The starting design is a 94-residue helical minibinder. It rests its second, third and fourth helices against the strands and neighbouring loops of its target, a YhcH/YjgK/YiaL family protein from Candidatus Colimorpha enterica.

Starting design: MSVEELIEALRKLREMIERGAKGEVDMKELADFVAEIFNNLLAKGLPTFNFKKVYPAVVLPESLEEAERNVKERSERIARFIDNQIKFLQGVLQ

Target: MINDRISNSGKYNAVNADFAKVFAFLAGIDGSTALGRYDISDTAYVNVAEGDTVPRSEGRFEAHDIYADIQYMICGREVIDVCDAEGLCVTVDNPAGDIKFLAEPADYAQAYLGEGWFAVLFPGEAHRPMTAPDGIPMHVKKAVAKIKIN

Backbone model:
């Protein structure tokens, strides 16, 4: 996974052509950007959404097989727990929706998203997003980009 | 379901969550409805950002008793997730 500031996103444009396009879009949005879906290309889109962070115990690990995520914090803060999905028990599999829910791993890394920070989560990287860093829920506005890799 | 029908389904779900907080809802019926909405969002390629907090509380628990406890304990937060999902879908219609 990648965890960096949007001002540093140029380092990652070479992953594929859609990454450069998505990062350019994310750099141009702010708290006034309307909620909804924004199509970037035939293989990439961004959802601008609002929601509340939760205590870590209320989150669930999920993974995707087809799309990579770029999760970007517009207003607020969150922690995303990240680990390798390989070897984790799949508790629910929805292949039509490109989503699996996974059993709790033994260990994980953490990506902190303050305002203007993003995380890239590739297929095979299990993640538990929207964790309140201090355990106290807060309302956030964020973008979740989907880029087709497979 | 259309996006308009999904918004109406989410409003009905919000009411069911309020009743569930009082122990006045059939938890199997509630779980089946939550799963139906989740599957419709996925089938339409609509984001499940907020609804991914509703589904684990109501559908993923190993027992209906645990799901009922979650609804009773978390009903206000679950309702906010539903409201934010509606707000997102309203943005899609614009």
């Amino acid at each position: 996974m990648i965890n960096d500031r949007i001002s540093n996103s140029g380092k990652y444009n070479a992953v594929n052509a859609d990454f450069a396009k998505v990062f350019a879009f994310l750099a141009g949005i702010d708290g006034s950007t309307a909620l909804g879906r924004y199509d970037i290309s035939d293989t990439a889109y961004v959802n601008v959404a609002e929601g509340d962070t939760v205590p870590r115990s209320e989150g669930r690990f999920e993974a995707h097989d087809i799309y990579a995520d770029i999760q970007y914090m517009i207003c607020g803060r969150e922690v995303i727990d990240v680990c390798d999905a390989e070897g984790l028990c799949v508790t629910v599999d929805n292949p039509a929706g490109d989503i699996k829910f996974l059993a709790e791993p033994a260990d994980y890394a953490q990506a902190y998203l303050g305002e203007g920070w993003f995380a890239v989560l590739f297929p095979g990287e299990a993640h538990r997003p929207m964790t309140a860093p201090d355990g106290i829920p807060m309302h956030v506005k964020k973008a979740v980009a989907k880029i087709k890799i497979n | 379901m259309s996006v308009e029908e999904l918004i109406e389904a989410l409003r009905k779900l919000r009411e069911m969550i309020e009743r569930g907080a009082k122990g006045e809802v059939d938890m199997k019926e509630l779980a089946d409805f939550v799963a139906e909405i989740f599957n419709n969002l996925l089938a339409k390629g609509l984001p499940t950002f907020n609804f991914k907090k509703v589904y684990p509380a109501v559908v993923l628990p190993e027992s209906l008793e645990e799901a009922e406890r979650n609804v009773k304990e978390r009903s206000e937060r679950i309702a906010r997730f539903i409201d934010n999902q509606i707000k997102f879908l309203q943005g899609v219609l614009q």

All structures here are predicted, and each verdict on binding is computed from the modelled interface rather than measured. The current lead is the best design so far, initially the starting one. Residues are the binder's unless marked as the target's.

## Design 1

Problem: Is predicted binding better after F49W+N50Y+R80N, or not? In helix 3, F49 sits against target A49, E50, M130 and K142, and N50 hydrogen-bonds to the target E50 backbone. In helix 4, R80 forms a salt bridge with target D52.

Solution: Not. It's far worse. W49 and Y50 keep the old contacts, but N80 hardly reaches target D52. The lost salt bridge or the added aromatic bulk may be responsible.

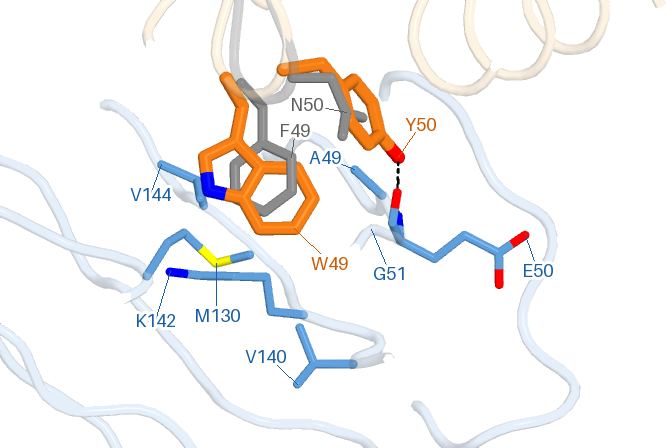
F49W and N50Y near target A49, E50, M130 and K142, with old side chains gray, new ones orange and target residues blue. In every panel, a dashed line is a polar contact in that particular model; some don't hold up in repeat predictions, and the text doesn't count them.

## Design 2

Problem: If L42A+F49I were made, would binding suffer? L42, in helix 2, touches target N94, G97 and I99, while F49 spans target A49, E50, M130 and K142.

Solution: Yes, predicted binding would suffer. A42 only grazes its patch, and I49 keeps just target M130 and K142. Shrinking both side chains probably buries less nonpolar surface.

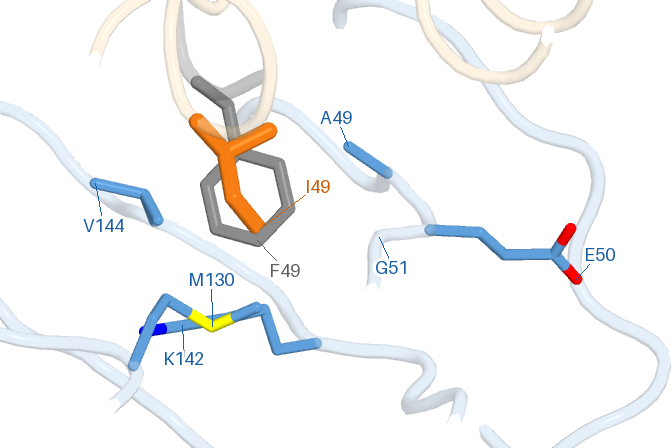
F49I near target A49, E50, M130 and K142.

## Design 3

Problem: Would F51Y+F81M bind any differently from the current lead? F51, in helix 3, has no lasting target contact. F81, in helix 4, covers target D52 and V54.

Solution: No, essentially no differently in the model. Y51 stays off the target and M81 merely brushes target V54, suggesting that the ring at 81 is dispensable.

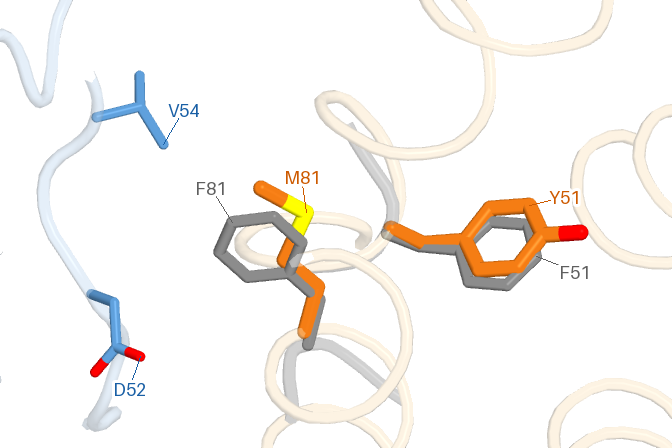
F81M and F51Y, with target D52 and V54.

## Design 4

Problem: The claim is that L42I+R74K+R80Y and the current lead bind about equally. True or false? L42 meets target N94, G97 and I99. In helix 4, R74 and R80 pair with target E58 and D52, respectively.

Solution: False; predicted binding is far worse. I42 retains only target G97, K74 disengages, and Y80 hydrogen-bonds to target D52 without offering a charge. Losing two salt bridges and some packing together is a plausible cause.

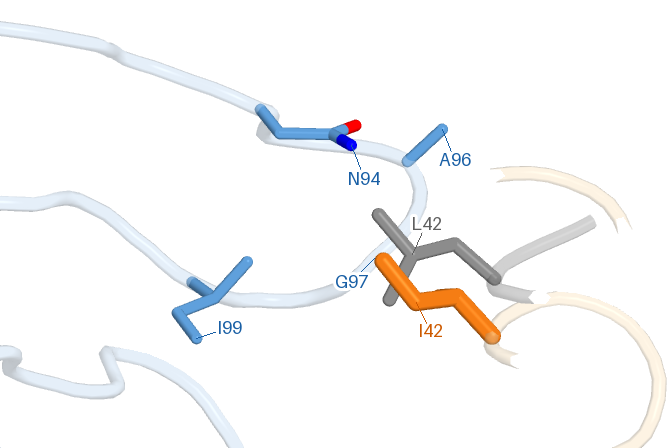
L42I near target N94, G97 and I99.

## Design 5

Problem: Is predicted binding better after Y55R+R77E, or not? Y55, in helix 3, leans on target F101, and R77, in helix 4, pairs with target E58.

Solution: Not better; about unchanged. Both new residues approach like charges, R55 at target R60 and E77 at target E58. A new salt bridge from K53 to target E58 may offset the repulsion.

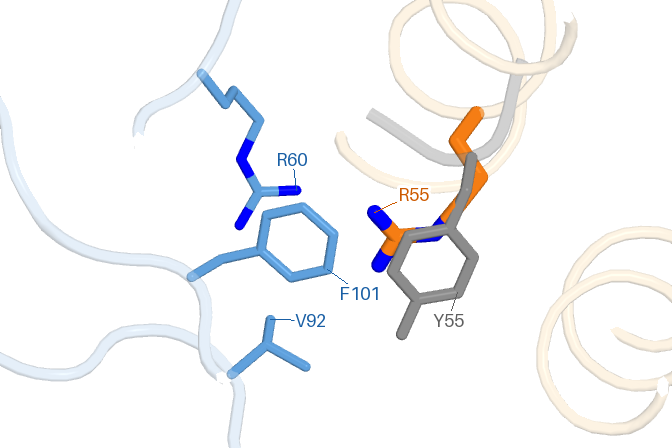
Y55R near target R60, V92 and F101.

## Design 6

Problem: If N39S+F49Y+L60E were made, would binding suffer? N39, in helix 2, hydrogen-bonds to target N94. F49 occupies the patch around target M130, and L60, in helix 3, contacts target V92 and F101.

Solution: Yes, binding is expected to suffer. S39 loses the hydrogen bond, Y49 exchanges target E50 and M130 for V144, and E60 trades its packing for a salt bridge with target R60. Polar groups may suit these nonpolar contacts poorly.

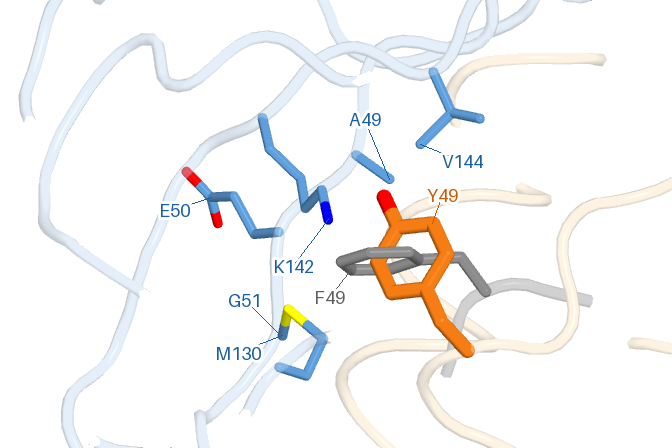
F49Y near target A49, M130, K142 and V144.

## Design 7

Problem: Would N50R+K53E+R80H bind any differently from the current lead? N50 bonds to the target E50 backbone, and R80 pairs with target D52. K53, in helix 3, touches target V54 and bonds to the target P129 backbone.

Solution: Yes, more weakly in the prediction. R50 preserves its backbone bond, E53 is left with little contact, and H80 offers target D52 only a hydrogen bond. Removing positive charge at 53 and 80 probably disfavors this acidic region.

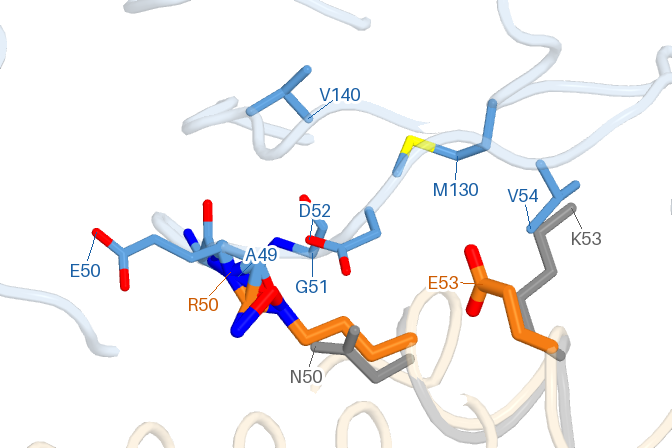
N50R and K53E near target E50, D52 and V54.

## Design 8

Problem: K52R+F88Y and the current lead bind about equally: true or false? K52, in helix 3, pairs with target E62. F88, in helix 4, lies across target G36, N47, V48 and A49.

Solution: True, about equally as modelled. R52 keeps the salt bridge, though close to the positive target K146. Y88 still covers target G36 and A49 and hydrogen-bonds to target N47 and the target R37 backbone. Both conservative mutations seem to preserve the original roles.

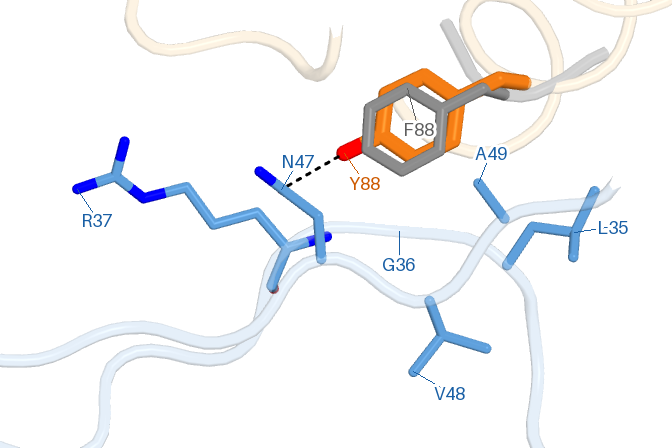
F88Y near target G36, R37, N47 and A49.

## Design 9

Problem: Is predicted binding better after E15K+K53Q, or not? E15, in helix 1, makes no steady target contact, while K53 meets target V54 and the target P129 backbone.

Solution: Better, yes, and this becomes the current lead. K15 remains off the interface, and Q53 keeps target V54 but loses the backbone bond. The contacts do not explain the gain.

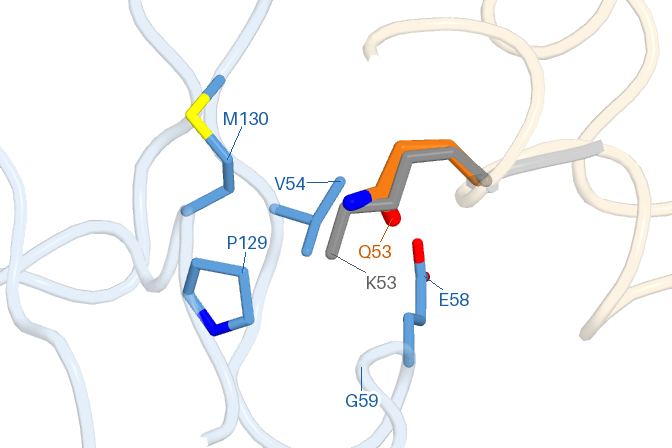
K53Q near target V54, E58 and P129.

## Design 10

Problem: If N39G+K52V+R74E were made, would binding suffer? N39 bonds to target N94, while K52 and R74 form salt bridges with target E62 and E58.

Solution: No, predicted binding would hold steady. Both bridges go, and G39 scarcely reaches target N94. New contacts may compensate: V52 settles against target R60 and F101, and Q53 bonds to the target E58 backbone. The current lead stays.

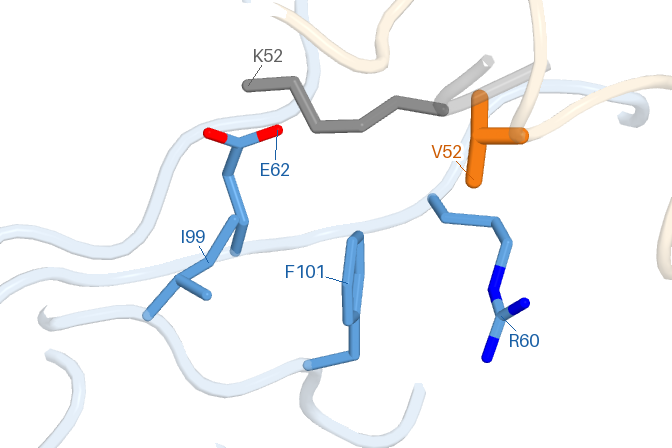
K52V near target R60, E62 and F101.

## Design 11

Problem: Would P47A+S63T+E73K bind any differently from the current lead? P47, in the loop between helices 2 and 3, touches target N47. Neither S63, in the next loop, nor E73, in helix 4, has a lasting target contact.

Solution: Yes, far more strongly by prediction, and all three mutations join the current lead. None of the new residues steadily touches the target. However, the K44 and G45 backbones now bond to target R37 and N47, respectively, and L46 rests on target R37. Removing proline may let the loop settle, although the three mutations are not tested separately.

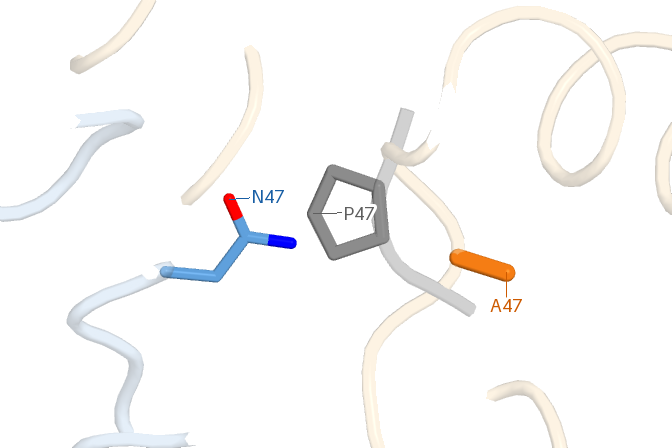
P47A near target N47.

## Design 12

Problem: The claim is that F49I+F88Y and the current lead bind about equally. True or false? F49 now contacts target A49, E50, G51, M130, K142 and V144. F88 covers target G36, N47, V48 and A49.

Solution: True, predicted binding is about equal. I49 holds only target M130 and K142, while Y88 keeps the ring's contacts and bonds to target N47. Isoleucine seems tolerable in this setting, so the loss in design 2 may reflect L42A or the earlier background.

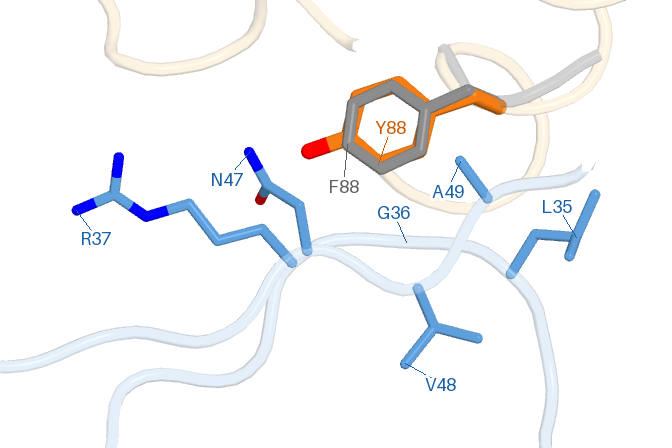
F88Y near target G36, N47, V48 and A49.

## Design 13

Problem: Is predicted binding better after N50G+K87R+F88R, or not? N50 now touches target G51 and bonds to the target D52 backbone. K87, in helix 4, grazes target L35, and F88 covers the patch around target G36.

Solution: Not. It's worse. G50 loses contact, although R87 pairs with target E50, and R88 touches target L35, G36 and A49 and bonds to target N47. Glycine may loosen helix 3, and arginine may cover these strands less well than a ring.

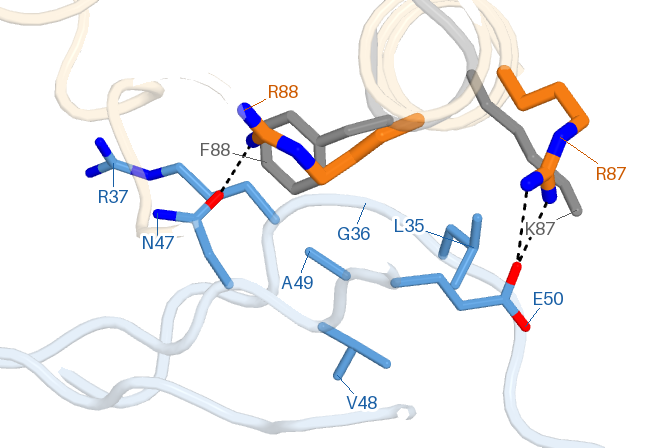
F88R and K87R near target L35, G36, N47 and E50.

## Design 14

Problem: If N39H+L42F+R80V were made, would binding suffer? N39 bonds to target N94, L42 rests on target G97 and I99, and R80 pairs with target D52.

Solution: Yes, predicted binding would suffer greatly. The binder adopts a different pose, with H39 and V80 disengaged and F42 just brushing target R37 and N47. Every design lacking R80 has fared worse, which implicates its salt bridge without isolating it.

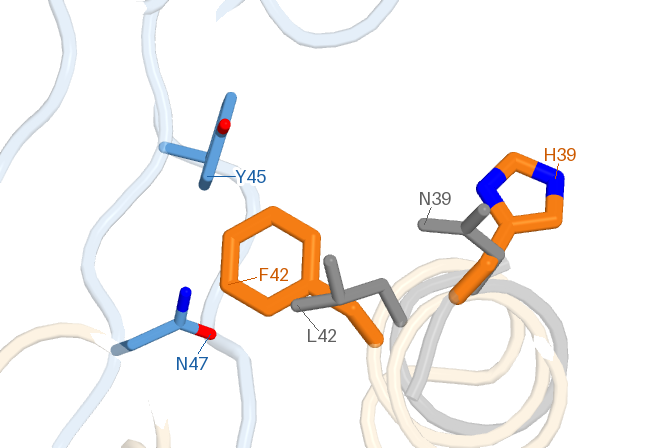
L42F and N39H near target Y45 and N47, with the old binder laid onto the new pose.

## Design 15

Problem: Would F38N+Y55W+N84Q bind any differently from the current lead? F38, in helix 2, and Y55 both touch target F101. N84, in helix 4, lies against target E50 and G51.

Solution: Yes, far more weakly by prediction. The binder cannot be placed reliably, so its new contacts are unknown. Changing two aromatic partners of target F101 may be disruptive, as may lengthening residue 84.

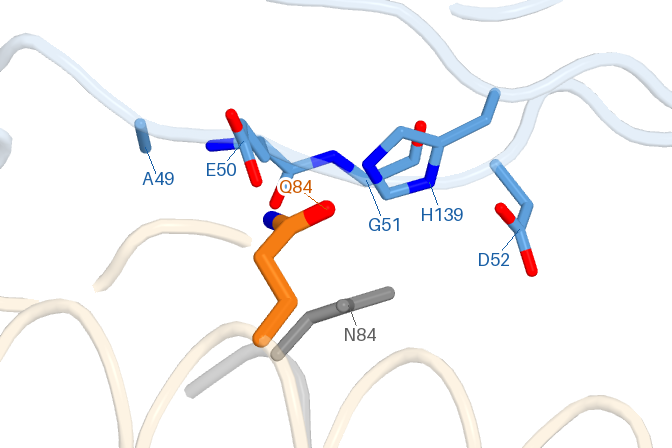
N84Q near target E50 and G51, with the variant laid onto the earlier design's pose.

## Design 16

Problem: L42F+P56Q+R74L and the current lead bind about equally: true or false? L42 contacts target G97 and I99, P56 in helix 3 touches target R60, and R74 pairs with target E58.

Solution: True, about equally in the model. F42 fits against target G97, D98 and I99, so the ring need not upset the pose. Q56 bonds to the target R60 backbone and reaches target F101, perhaps making up for the salt bridge lost at 74.

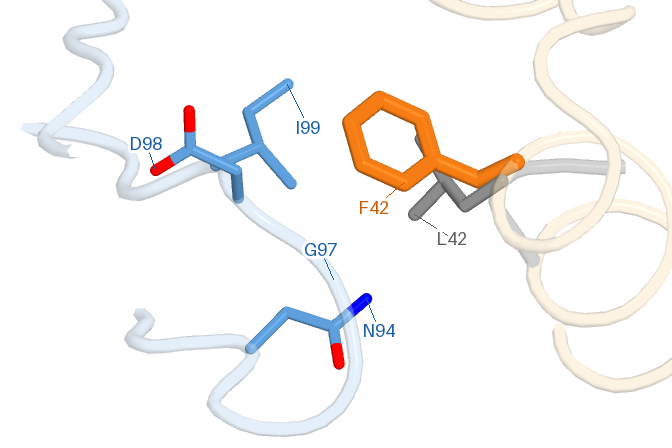
L42F near target G97, D98 and I99.

## Design 17

Problem: Is predicted binding better after F88Y+V92R, or not? F88 covers target G36, N47, V48 and A49. The binder's V92, late in helix 4, also touches target G36.

Solution: Not. It's far worse. Y88 exchanges its packing for a bond to the target L35 backbone, and R92 finds no steady partner. Since F88Y is tolerated in designs 8 and 12, the long, charged R92 is the likelier cause.

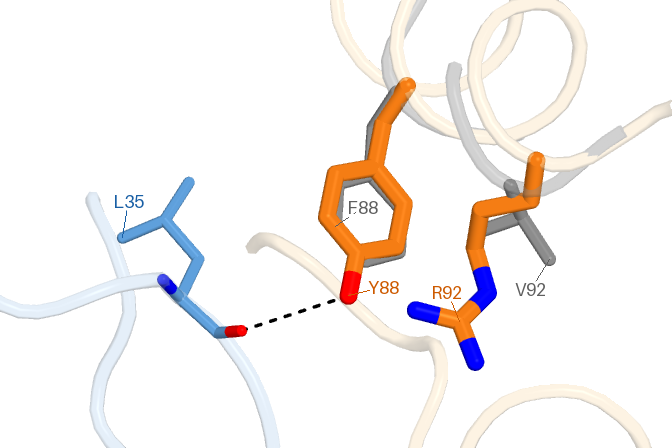
F88Y and V92R near target L35, with the old binder laid onto the new pose.

## The best design and its lessons

Design 11 is the best overall. It carries E15K+P47A+K53Q+S63T+E73K and is predicted to bind far better than the start.

Final design: MSVEELIEALRKLRKMIERGAKGEVDMKELADFVAEIFNNLLAKGLATFNFKQVYPAVVLPETLEEAERNVKKRSERIARFIDNQIKFLQGVLQ

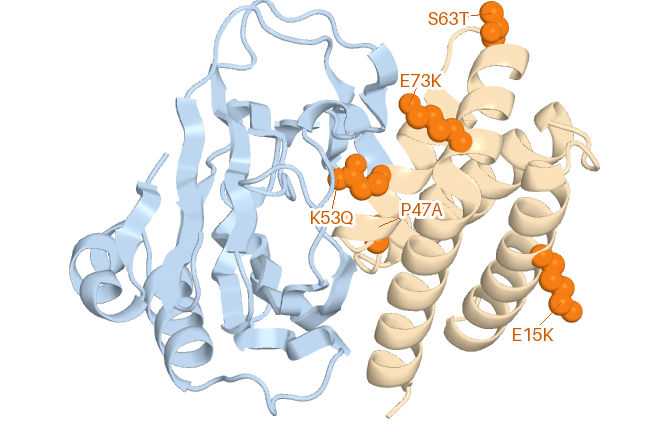
The final complex, with the target pale blue, the binder pale orange and side chains that differ from the start as orange spheres.

Because mutations always come in groups, lessons about single positions are inferences. The predictions favor nonpolar coverage of the target's strands: F49 over target A49, M130 and K142, an aromatic ring at 88 and a compact V92 over target G36, L42 on target I99, and F38, Y55 and L60 around target F101. In some combinations they also accept isoleucine at 49, phenylalanine at 42 or tyrosine at 88.

Among polar contacts, they most consistently favor R80 opposite target D52, while the salt bridges from 52, 74 and 77 appear replaceable. The improved designs bring glutamine at 53 and alanine at 47, the latter alongside backbone bonds from K44 and G45 to target R37 and N47.

The predictions argue against replacing R80, placing arginine at 92, shrinking 42 and 49 together, or changing 38, 55 and 84 at once.